User: The target is an acyl-CoA synthetase from Archaea, possibly a single domain of it, and the binder is a 63-residue minibinder.
Target sequence: MVDDMRSALRILREAEGVVEESTVRRALERLGIRFPRWTLLPRGEGEVALTYPLVVKVSSPAVLHKSDAGGVRVGIRDEAELKEALEEMRGRFPGENIIVEEMAPGRAEMIVGFKNHPDYGHIAMVGVGGFLAELYRDVVFRACPLTEREVELAVEELRGRDLLYGYRGLEVDKEDFFRTVSILSRFALELGERLEGMDLNPIILNKDGAWAVDVKMILK
Starting binder: MKPKLNLQLRQLEDPNIWHGKMYEDGELVLEGDIEIPDDDDDFNYNVVEFLFDAFDKVVEERK

This is the structural model for those sequences.
Amino acid sequence: MVDDMRSALRILREAEGVVEESTVRRALERLGIRFPRWTLLPRGEGEVALTYPLVVKVSSPAVLHKSDAGGVRVGIRDEAELKEALEEMRGRFPGENIIVEEMAPGRAEMIVGFKNHPDYGHIAMVGVGGFLAELYRDVVFRACPLTEREVELAVEELRGRDLLYGYRGLEVDKEDFFRTVSILSRFALELGERLEGMDLNPIILNKDGAWAVDVKMILK
Amino acid sequence: MKPKLNLQLRQLEDPNIWHGKMYEDGELVLEGDIEIPDDDDDFNYNVVEFLFDAFDKVVEERK
Repeated sequence: MVDDMRSALRILREAEGVVEESTVRRALERLGIRFPRWTLLPRGEGEVALTYPLVVKVSSPAVLHKSDAGGVRVGIRDEAELKEALEEMRGRFPGENIIVEEMAPGRAEMIVGFKNHPDYGHIAMVGVGGFLAELYRDVVFRACPLTEREVELAVEELRGRDLLYGYRGLEVDKEDFFRTVSILSRFALELGERLEGMDLNPIILNKDGAWAVDVKMILK
Repeated sequence: MKPKLNLQLRQLEDPNIWHGKMYEDGELVLEGDIEIPDDDDDFNYNVVEFLFDAFDKVVEERK
């Protein structure tokens, strides 16, 4: 509702430049964007009450490209592996916050991005991710905001759209994906001139919904 | 009226060169080869930037 939008914008009120991932997550969760269960460990310290397998990642405005910097570790199976991952992460990124999250199951991936374009205004980009993106980069661009129906119609124009319609027995909640993109497109517009870019890649689709697992945001 | 733009890219034998087709409301409005460097230090982030860069290049050529 309106209060949720105001709360999300308030969370980002003081942000500029590369926004720390945990801050982006908190703002987007106010809007109903779904993340696997996660917790923030300030300076990498604290207790974790999550269900394995887990992902550990650094949450820092100084680290935009986490994979290149060694800032993500996936497939953590138990407490011993978690302790090892946290110690390694704290050593590599001293003083930085760490996100620990449950792994979203599923192999269906989408790519979603937003930009305030000088010629087109606030524009959404939607494409299929994963192995299909390796050979063909097929994307749609649409002006924000989009209704859920408009997202659905845009996805139907993608050559890889079968991923959302039962490709090789994959069961996905495509309606939750349409809802997710629609909400994000409205938020991108509400960020106004502050928005330089916002990227959600991948969004994992499964039978339970659309799950954001990596978000990047740059604000002016 | 909201334009509906679709960009289709196909990588050529030179990995830095992509053949692009831009459709507006189902009509092909631009087609050509686009140089996009294959500097893949962060594949996931680079993919989104790459796609927006490709969009910008196609739009600029359309003028």
Every structure and every outcome we discuss is computed by a model; none has been measured in a lab. The first variant puts asparagine in place of Leu9, on the binder's first strand, and leucine in place of Phe52, on its second helix. How does it fare?

Model: It takes a large predicted loss, so the starting design remains the incumbent. Phe52 rests against the target's Gly113, Phe114, Lys115, Met125 and Phe141, while Leu52 reaches only His117. Asn9 keeps the backbone pairing with the target's Arg137 and adds a backbone hydrogen bond to Arg159. The binder also settles differently, and its Leu51 loses Met125 and Val139. Lost greasy contact around helix 2 is a plausible cause, but the two swaps can't be separated.

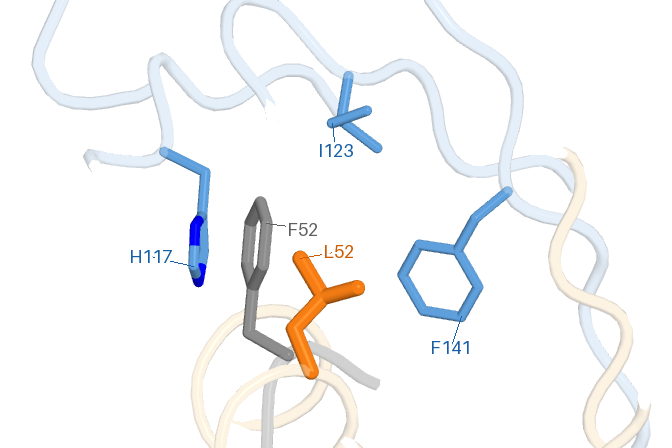
Close-up of leucine in place of Phe52, old side chain gray and new one orange, with the target's His117, Ile123 and Phe141 in blue and the old binder laid onto the new pose. Dashes in these pictures mark polar contacts in a single prediction; the discussion ignores those that don't recur across predictions.

User: Next, from the starting design: serine in place of Asp38, in a loop, and tryptophan in place of Phe52.

Model: This one is a predicted gain and becomes the incumbent. Trp52 keeps all five of Phe52's neighbours and adds the target's Ile123, although the binder's Phe55 gives up that same residue. Position 38 has no lasting contact with the target before or after. A larger aromatic surface in a greasy pocket may be what helps, yet the serine came along with it, so the credit stays shared.

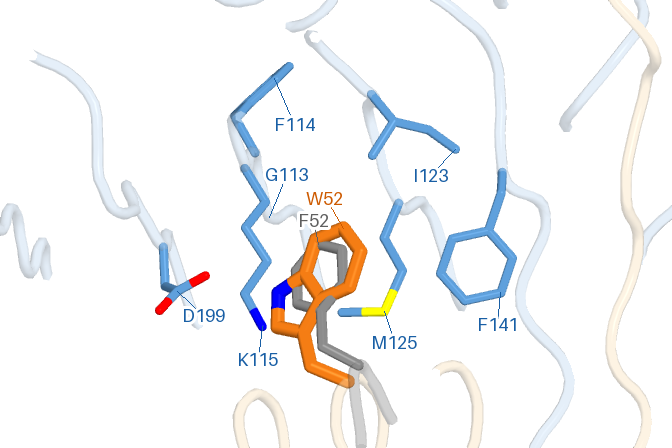
Close-up of tryptophan in place of Phe52, with the target's Gly113, Phe114, Lys115, Ile123, Met125, Phe141 and Asp199.

User: Now alanine in place of Gly20, on strand 2, together with aspartate in place of Asn44, on helix 1.

Model: The modelled interface improves again, and this variant is the new incumbent. The contacts don't say why: neither position holds on to the target in the incumbent, and neither new side chain does so afterwards.

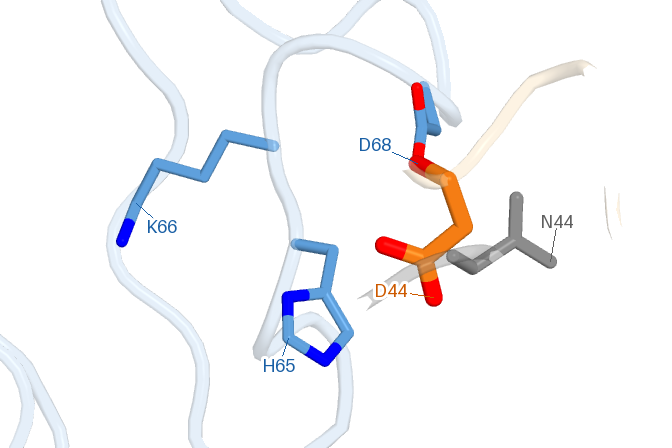
Close-up of aspartate in place of Asn44, with the target's His65, Lys66 and Asp68.

User: What about phenylalanine in place of Trp52 and phenylalanine in place of Val59, both on helix 2?

Model: A large predicted loss; the incumbent stays. Phe52 touches the same six target residues as Trp52. Val59 rests on the target's Tyr120, and Phe59 keeps that contact while adding Asp119. On paper nothing is lost, so the contact list doesn't explain the drop, nor does it show which swap is responsible.

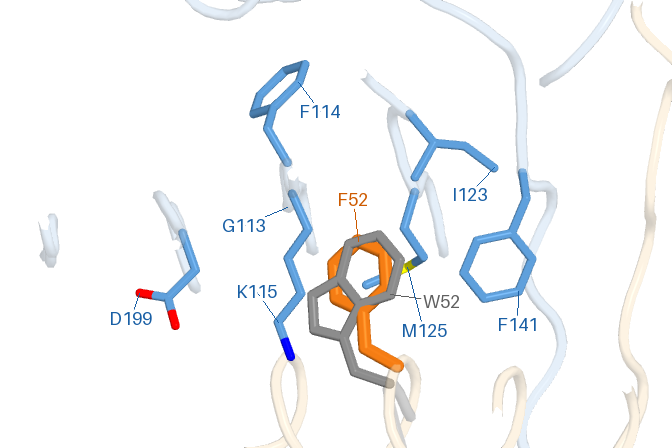
Close-up of phenylalanine in place of Trp52, with the target's Gly113, Phe114, Lys115, Ile123, Met125, Phe141 and Asp199.

User: And tyrosine in place of Asp44 with tyrosine in place of Lys63, in the loop at the end of the chain?

Model: The modelled interface deteriorates, and the incumbent holds. Lys63 forms a salt bridge with the target's Asp119; Tyr63 has no lasting contact. Tyr44 only grazes Asn201, while the binder's Trp52 picks up a hydrogen bond to Asp199. Losing the opposite charge beside Asp119 may well contribute, though Tyr44 could matter too.

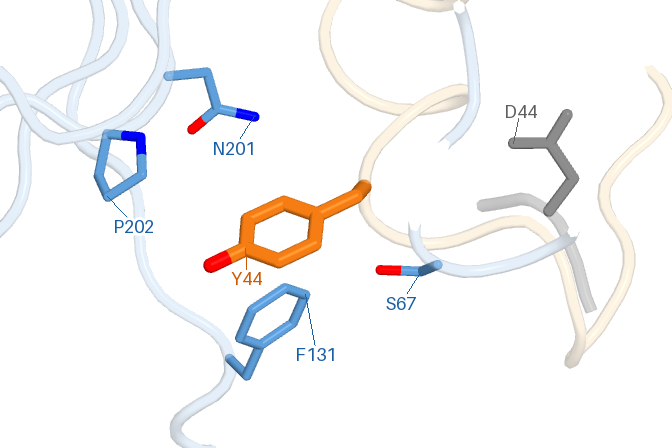
Close-up of tyrosine in place of Asp44, with the target's Ser67, Phe131, Asn201 and Pro202, the old binder laid onto the new pose.

User: Try tryptophan in place of Leu7, on strand 1, and tryptophan in place of Val59.

Model: It fares far worse in the predictions, so the incumbent is unchanged. Leu7 pairs through its backbone with the target's Val139 and rests on Val139 and Phe141. Trp7 pairs with Phe141 instead and loses Val139. Trp59 gains His117 and Asp119, including a hydrogen bond to Asp119, but the binder moves and Leu5 drops its backbone pairing with Phe141. Perhaps so large a ring doesn't fit where Leu7 lies along the strand; the pair leaves that unproven.

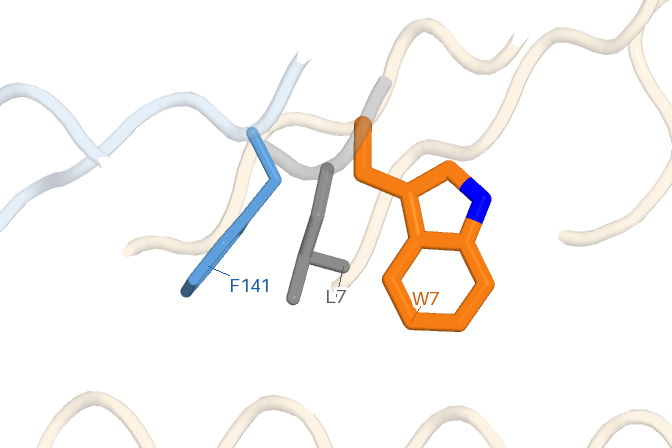
Close-up of tryptophan in place of Leu7, with the target's Phe141, the old binder laid onto the new pose.

User: Then aspartate in place of Lys4, in the loop before strand 1, and lysine in place of Asp44.

Model: That is a predicted loss, and the incumbent stays. Lys4 lies against the target's Arg142, a like charge. Asp4 forms a salt bridge with Arg142 but also comes close to Glu157, another acid. Lys44 merely brushes Asp68. Repulsion from Glu157 may offset the attraction to Arg142, with the share due to Lys44 unknown.

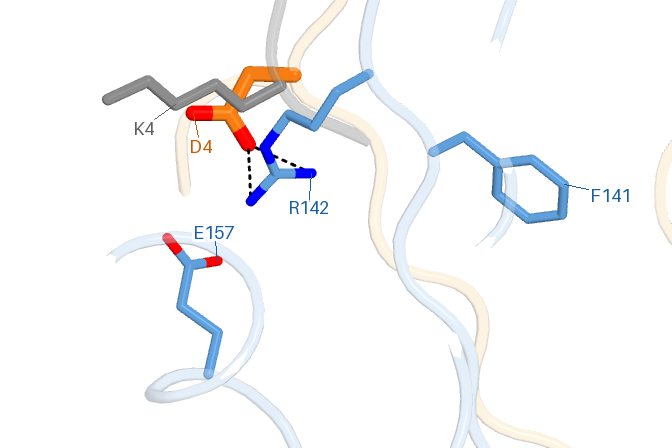
Close-up of aspartate in place of Lys4, with the target's Phe141, Arg142 and Glu157.

User: Position 4 again, by itself: phenylalanine in place of Lys4.

Model: Here there is a predicted gain, and the incumbent changes. Phe4 leaves Arg142 and sits against the target's Ala143. The binder shifts: Leu5 gives up its backbone pairing with Phe141 but reaches Ile123, and Lys2 now meets Asp119 and Tyr120. A likely reason is that an uncharged, greasy side chain suits Ala143 better than a lysine suits Arg142.

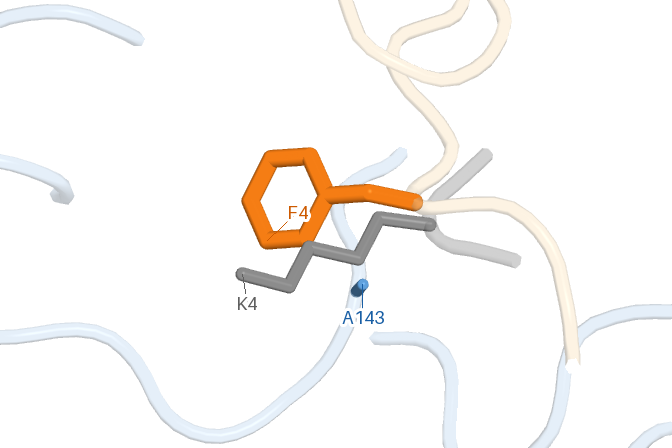
Close-up of phenylalanine in place of Lys4, with the target's Ala143, the old binder laid onto the new pose.

User: Serine in place of Asp56, on helix 2?

Model: The predicted loss is large, and the incumbent remains. Asp56 makes only slight contact with the target's His117, and Ser56 makes none that lasts. The shift is felt far away, as Lys2 loses Asp119 and Tyr120 and Phe4 trades Ala143 for Arg142. With Lys115 and His117 in this area, a negative charge may matter more than its few contacts suggest.

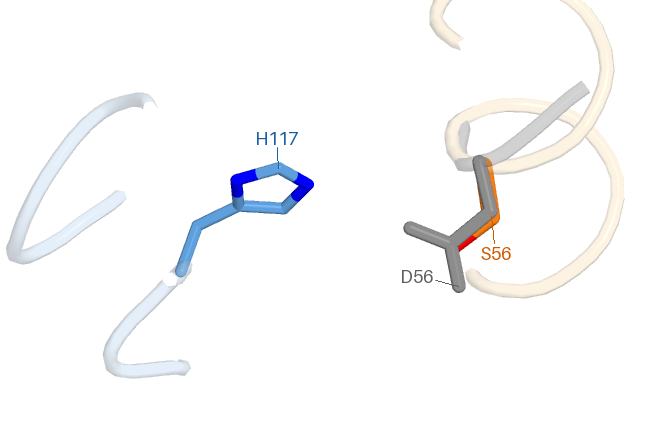
Close-up of serine in place of Asp56, with the target's His117.

User: Phenylalanine in place of Leu9 and methionine in place of Leu51, on helix 2?

Model: Much worse, by the predictions; the incumbent stands. Leu9 now pairs with the target's Val139 and touches both Val139 and Phe141. Phe9 keeps the pairing but loses Phe141. Met51 holds the same neighbours as Leu51, Met125 and Val139. The bulkier ring may fit poorly beside the strand, but the test doesn't isolate it.

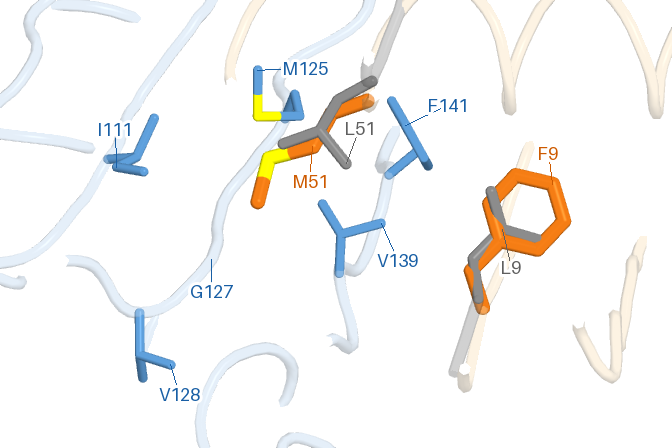
Close-up of phenylalanine in place of Leu9 and methionine in place of Leu51, with the target's Ile111, Met125, Gly127, Val128, Val139 and Phe141.

User: Glutamine in place of Asn46, in a loop, and tyrosine in place of Phe55, on helix 2?

Model: Another large predicted loss leaves the incumbent in place. Phe55 touches the target's His117, Ile123 and Phe141; Tyr55 loses Ile123. Asn46's faint contact with His65 disappears in Gln46. The binder moves as well, costing Lys2 its hold on Asp119 and Tyr120. A polar hydroxyl may be unwelcome in this greasy spot, if Tyr55 is indeed the culprit.

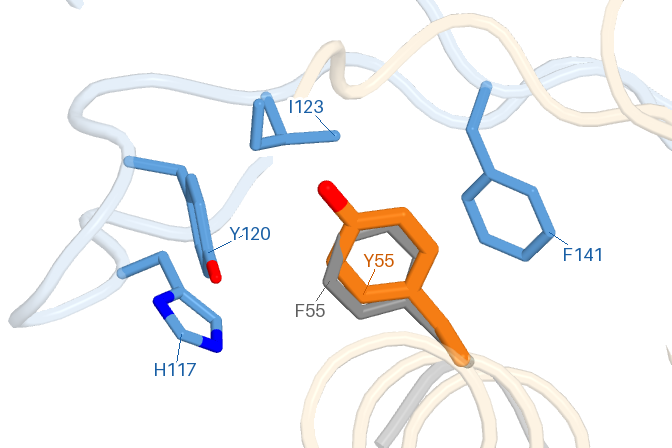
Close-up of tyrosine in place of Phe55, with the target's His117, Tyr120, Ile123 and Phe141.

User: Lysine in place of Arg10, on strand 1?

Model: The modelled interface deteriorates sharply, and the incumbent is kept. Arg10 lies against the target's Asp138 and Arg159, and its side chain hydrogen-bonds to the backbone of Glu157. Lys10 keeps the positive charge but none of those contacts. Leu5 returns to its older pairing with Phe141, and Lys2 loses its partners. Charge alone, it seems, doesn't replace arginine's larger, hydrogen-bonding end.

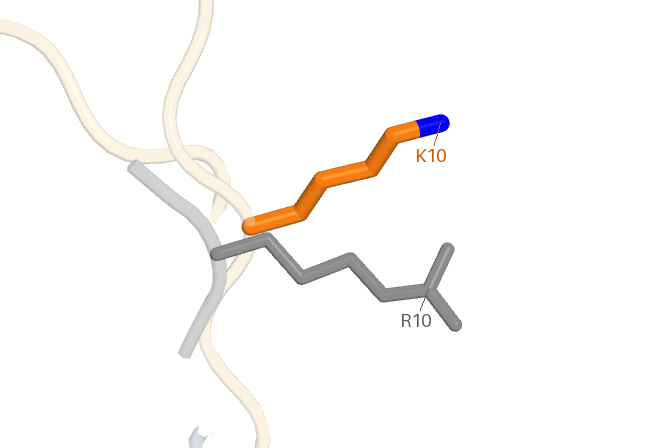
Close-up of lysine in place of Arg10, the old binder laid onto the new pose, with no target residue close enough to be drawn.

User: Aspartate in place of Leu9, alone?

Model: A predicted loss, though not among the largest, and the incumbent stays. Asp9 gains salt bridges with the target's Arg137 and Arg159, but gives up Val139 and Phe141. Its backbone pairing moves from Val139 to Arg137, and Leu5 again pairs with Phe141. The new charge pairs apparently don't repay the lost greasy contact and altered placement.

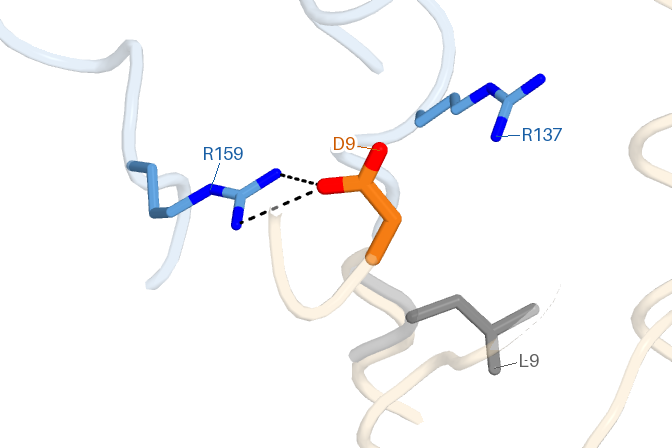
Close-up of aspartate in place of Leu9, with the target's Arg137 and Arg159, the old binder laid onto the new pose.

User: Phenylalanine in place of Leu5, on strand 1?

Model: It falls well behind in the predictions, so the incumbent holds. Leu5 pairs with the target's Ala143 and touches Tyr120 and Ile123. Phe5 pairs with Phe141, keeps Tyr120 and loses Ile123, while Lys2 and Phe4 lose their contacts with Asp119, Tyr120 and Ala143. The extra bulk may push the strand out of its better placement.

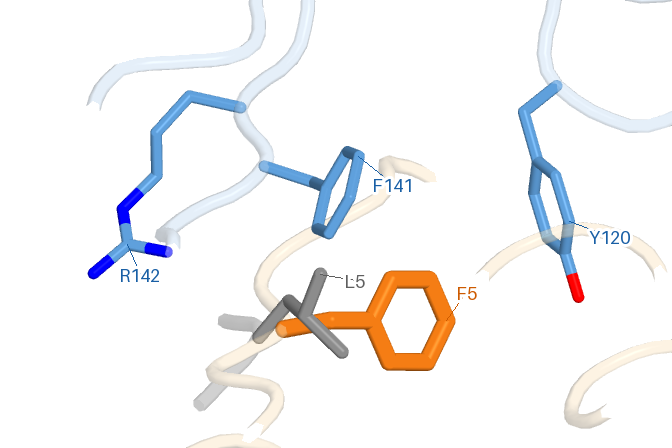
Close-up of phenylalanine in place of Leu5, with the target's Tyr120, Phe141 and Arg142, the old binder laid onto the new pose.

User: Tryptophan in place of Phe4?

Model: A large predicted loss, with no change of incumbent. Trp4 leaves Ala143 for the target's Arg142, Leu153 and Glu157, even gaining a hydrogen bond to Glu157. Meanwhile Lys2 loses Asp119 and Tyr120, and Leu5 loses Ile123. Tryptophan is probably too large for the place beside Ala143.

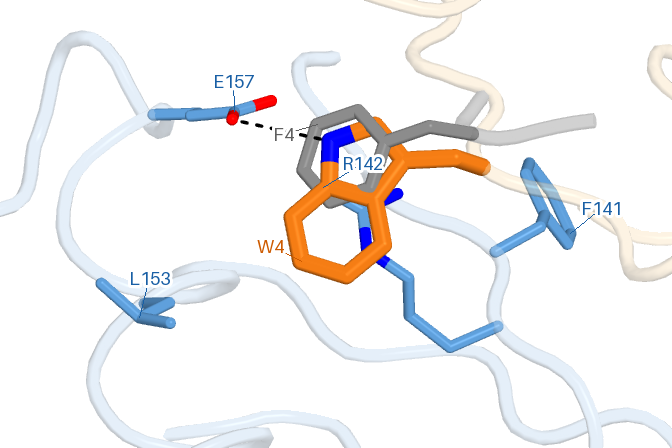
Close-up of tryptophan in place of Phe4, with the target's Phe141, Arg142, Leu153 and Glu157, the old binder laid onto the new pose.

User: Asparagine in place of Leu7 and leucine in place of Arg10?

Model: The predictions put it far behind the incumbent, which stays. Asn7 keeps its pairing and contact with the target's Phe141 and adds a backbone hydrogen bond to Arg142. Leu10 keeps Asp138 but loses Arg159 and the hydrogen bond to Glu157's backbone. Losing arginine's polar reach fits the earlier lysine result, but Asn7 may share the blame.

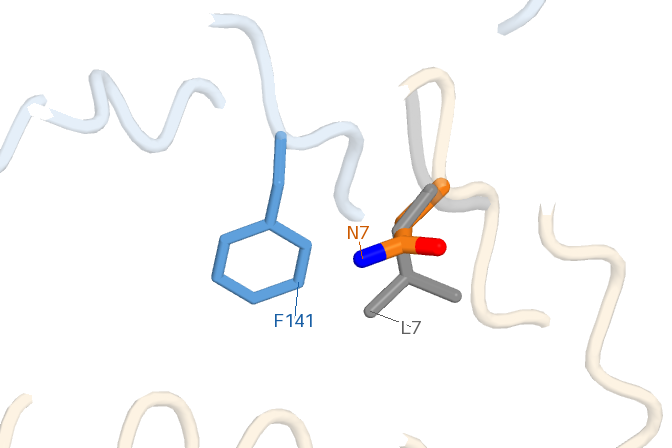
Close-up of asparagine in place of Leu7, with the target's Phe141.

User: Which design is the overall best?

Model: The phenylalanine-4 variant, predicted to be far better than the start. It carries Phe4, Ala20, Ser38, Asp44 and Trp52.
Final binder: MKPFLNLQLRQLEDPNIWHAKMYEDGELVLEGDIEIPSDDDDFDYNVVEFLWDAFDKVVEERK

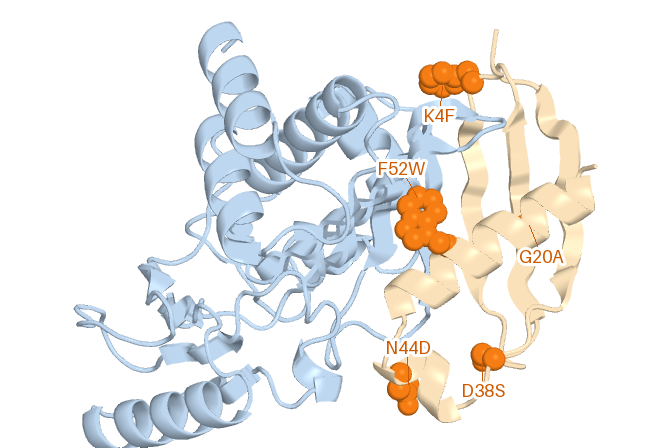
The whole final complex, target pale blue and binder pale orange, with the side chains that differ from the start as orange spheres.

User: So what does this target want from a binder?

Model: The predictions favor a greasy strand beside target residues 137 to 143, backed by a greasy helix. Leucines suit positions 5, 7 and 9. Phenylalanine at 5 and aspartate at 9 each lose alone; the other replacements at 7 and 9 lose only in pairs, so they are weaker evidence. Position 4 favors phenylalanine over lysine or tryptophan, and position 10 wants arginine, not merely a positive charge.

On helix 2, tryptophan at 52 looks best, and phenylalanine at 55, leucine at 51 and valine at 59 are worth keeping, though all these swaps were tested in pairs. Aspartate at 56 is better supported, since serine loses alone. Lysine at 63 suits the target's Asp119, again with paired evidence.

Avoid trading greasy contact for new charges, or adding bulk along the strand. A new salt bridge or hydrogen bond is no guarantee of a better prediction, and small swaps can shift the whole binder. Whether any of these designs really binds remains unknown.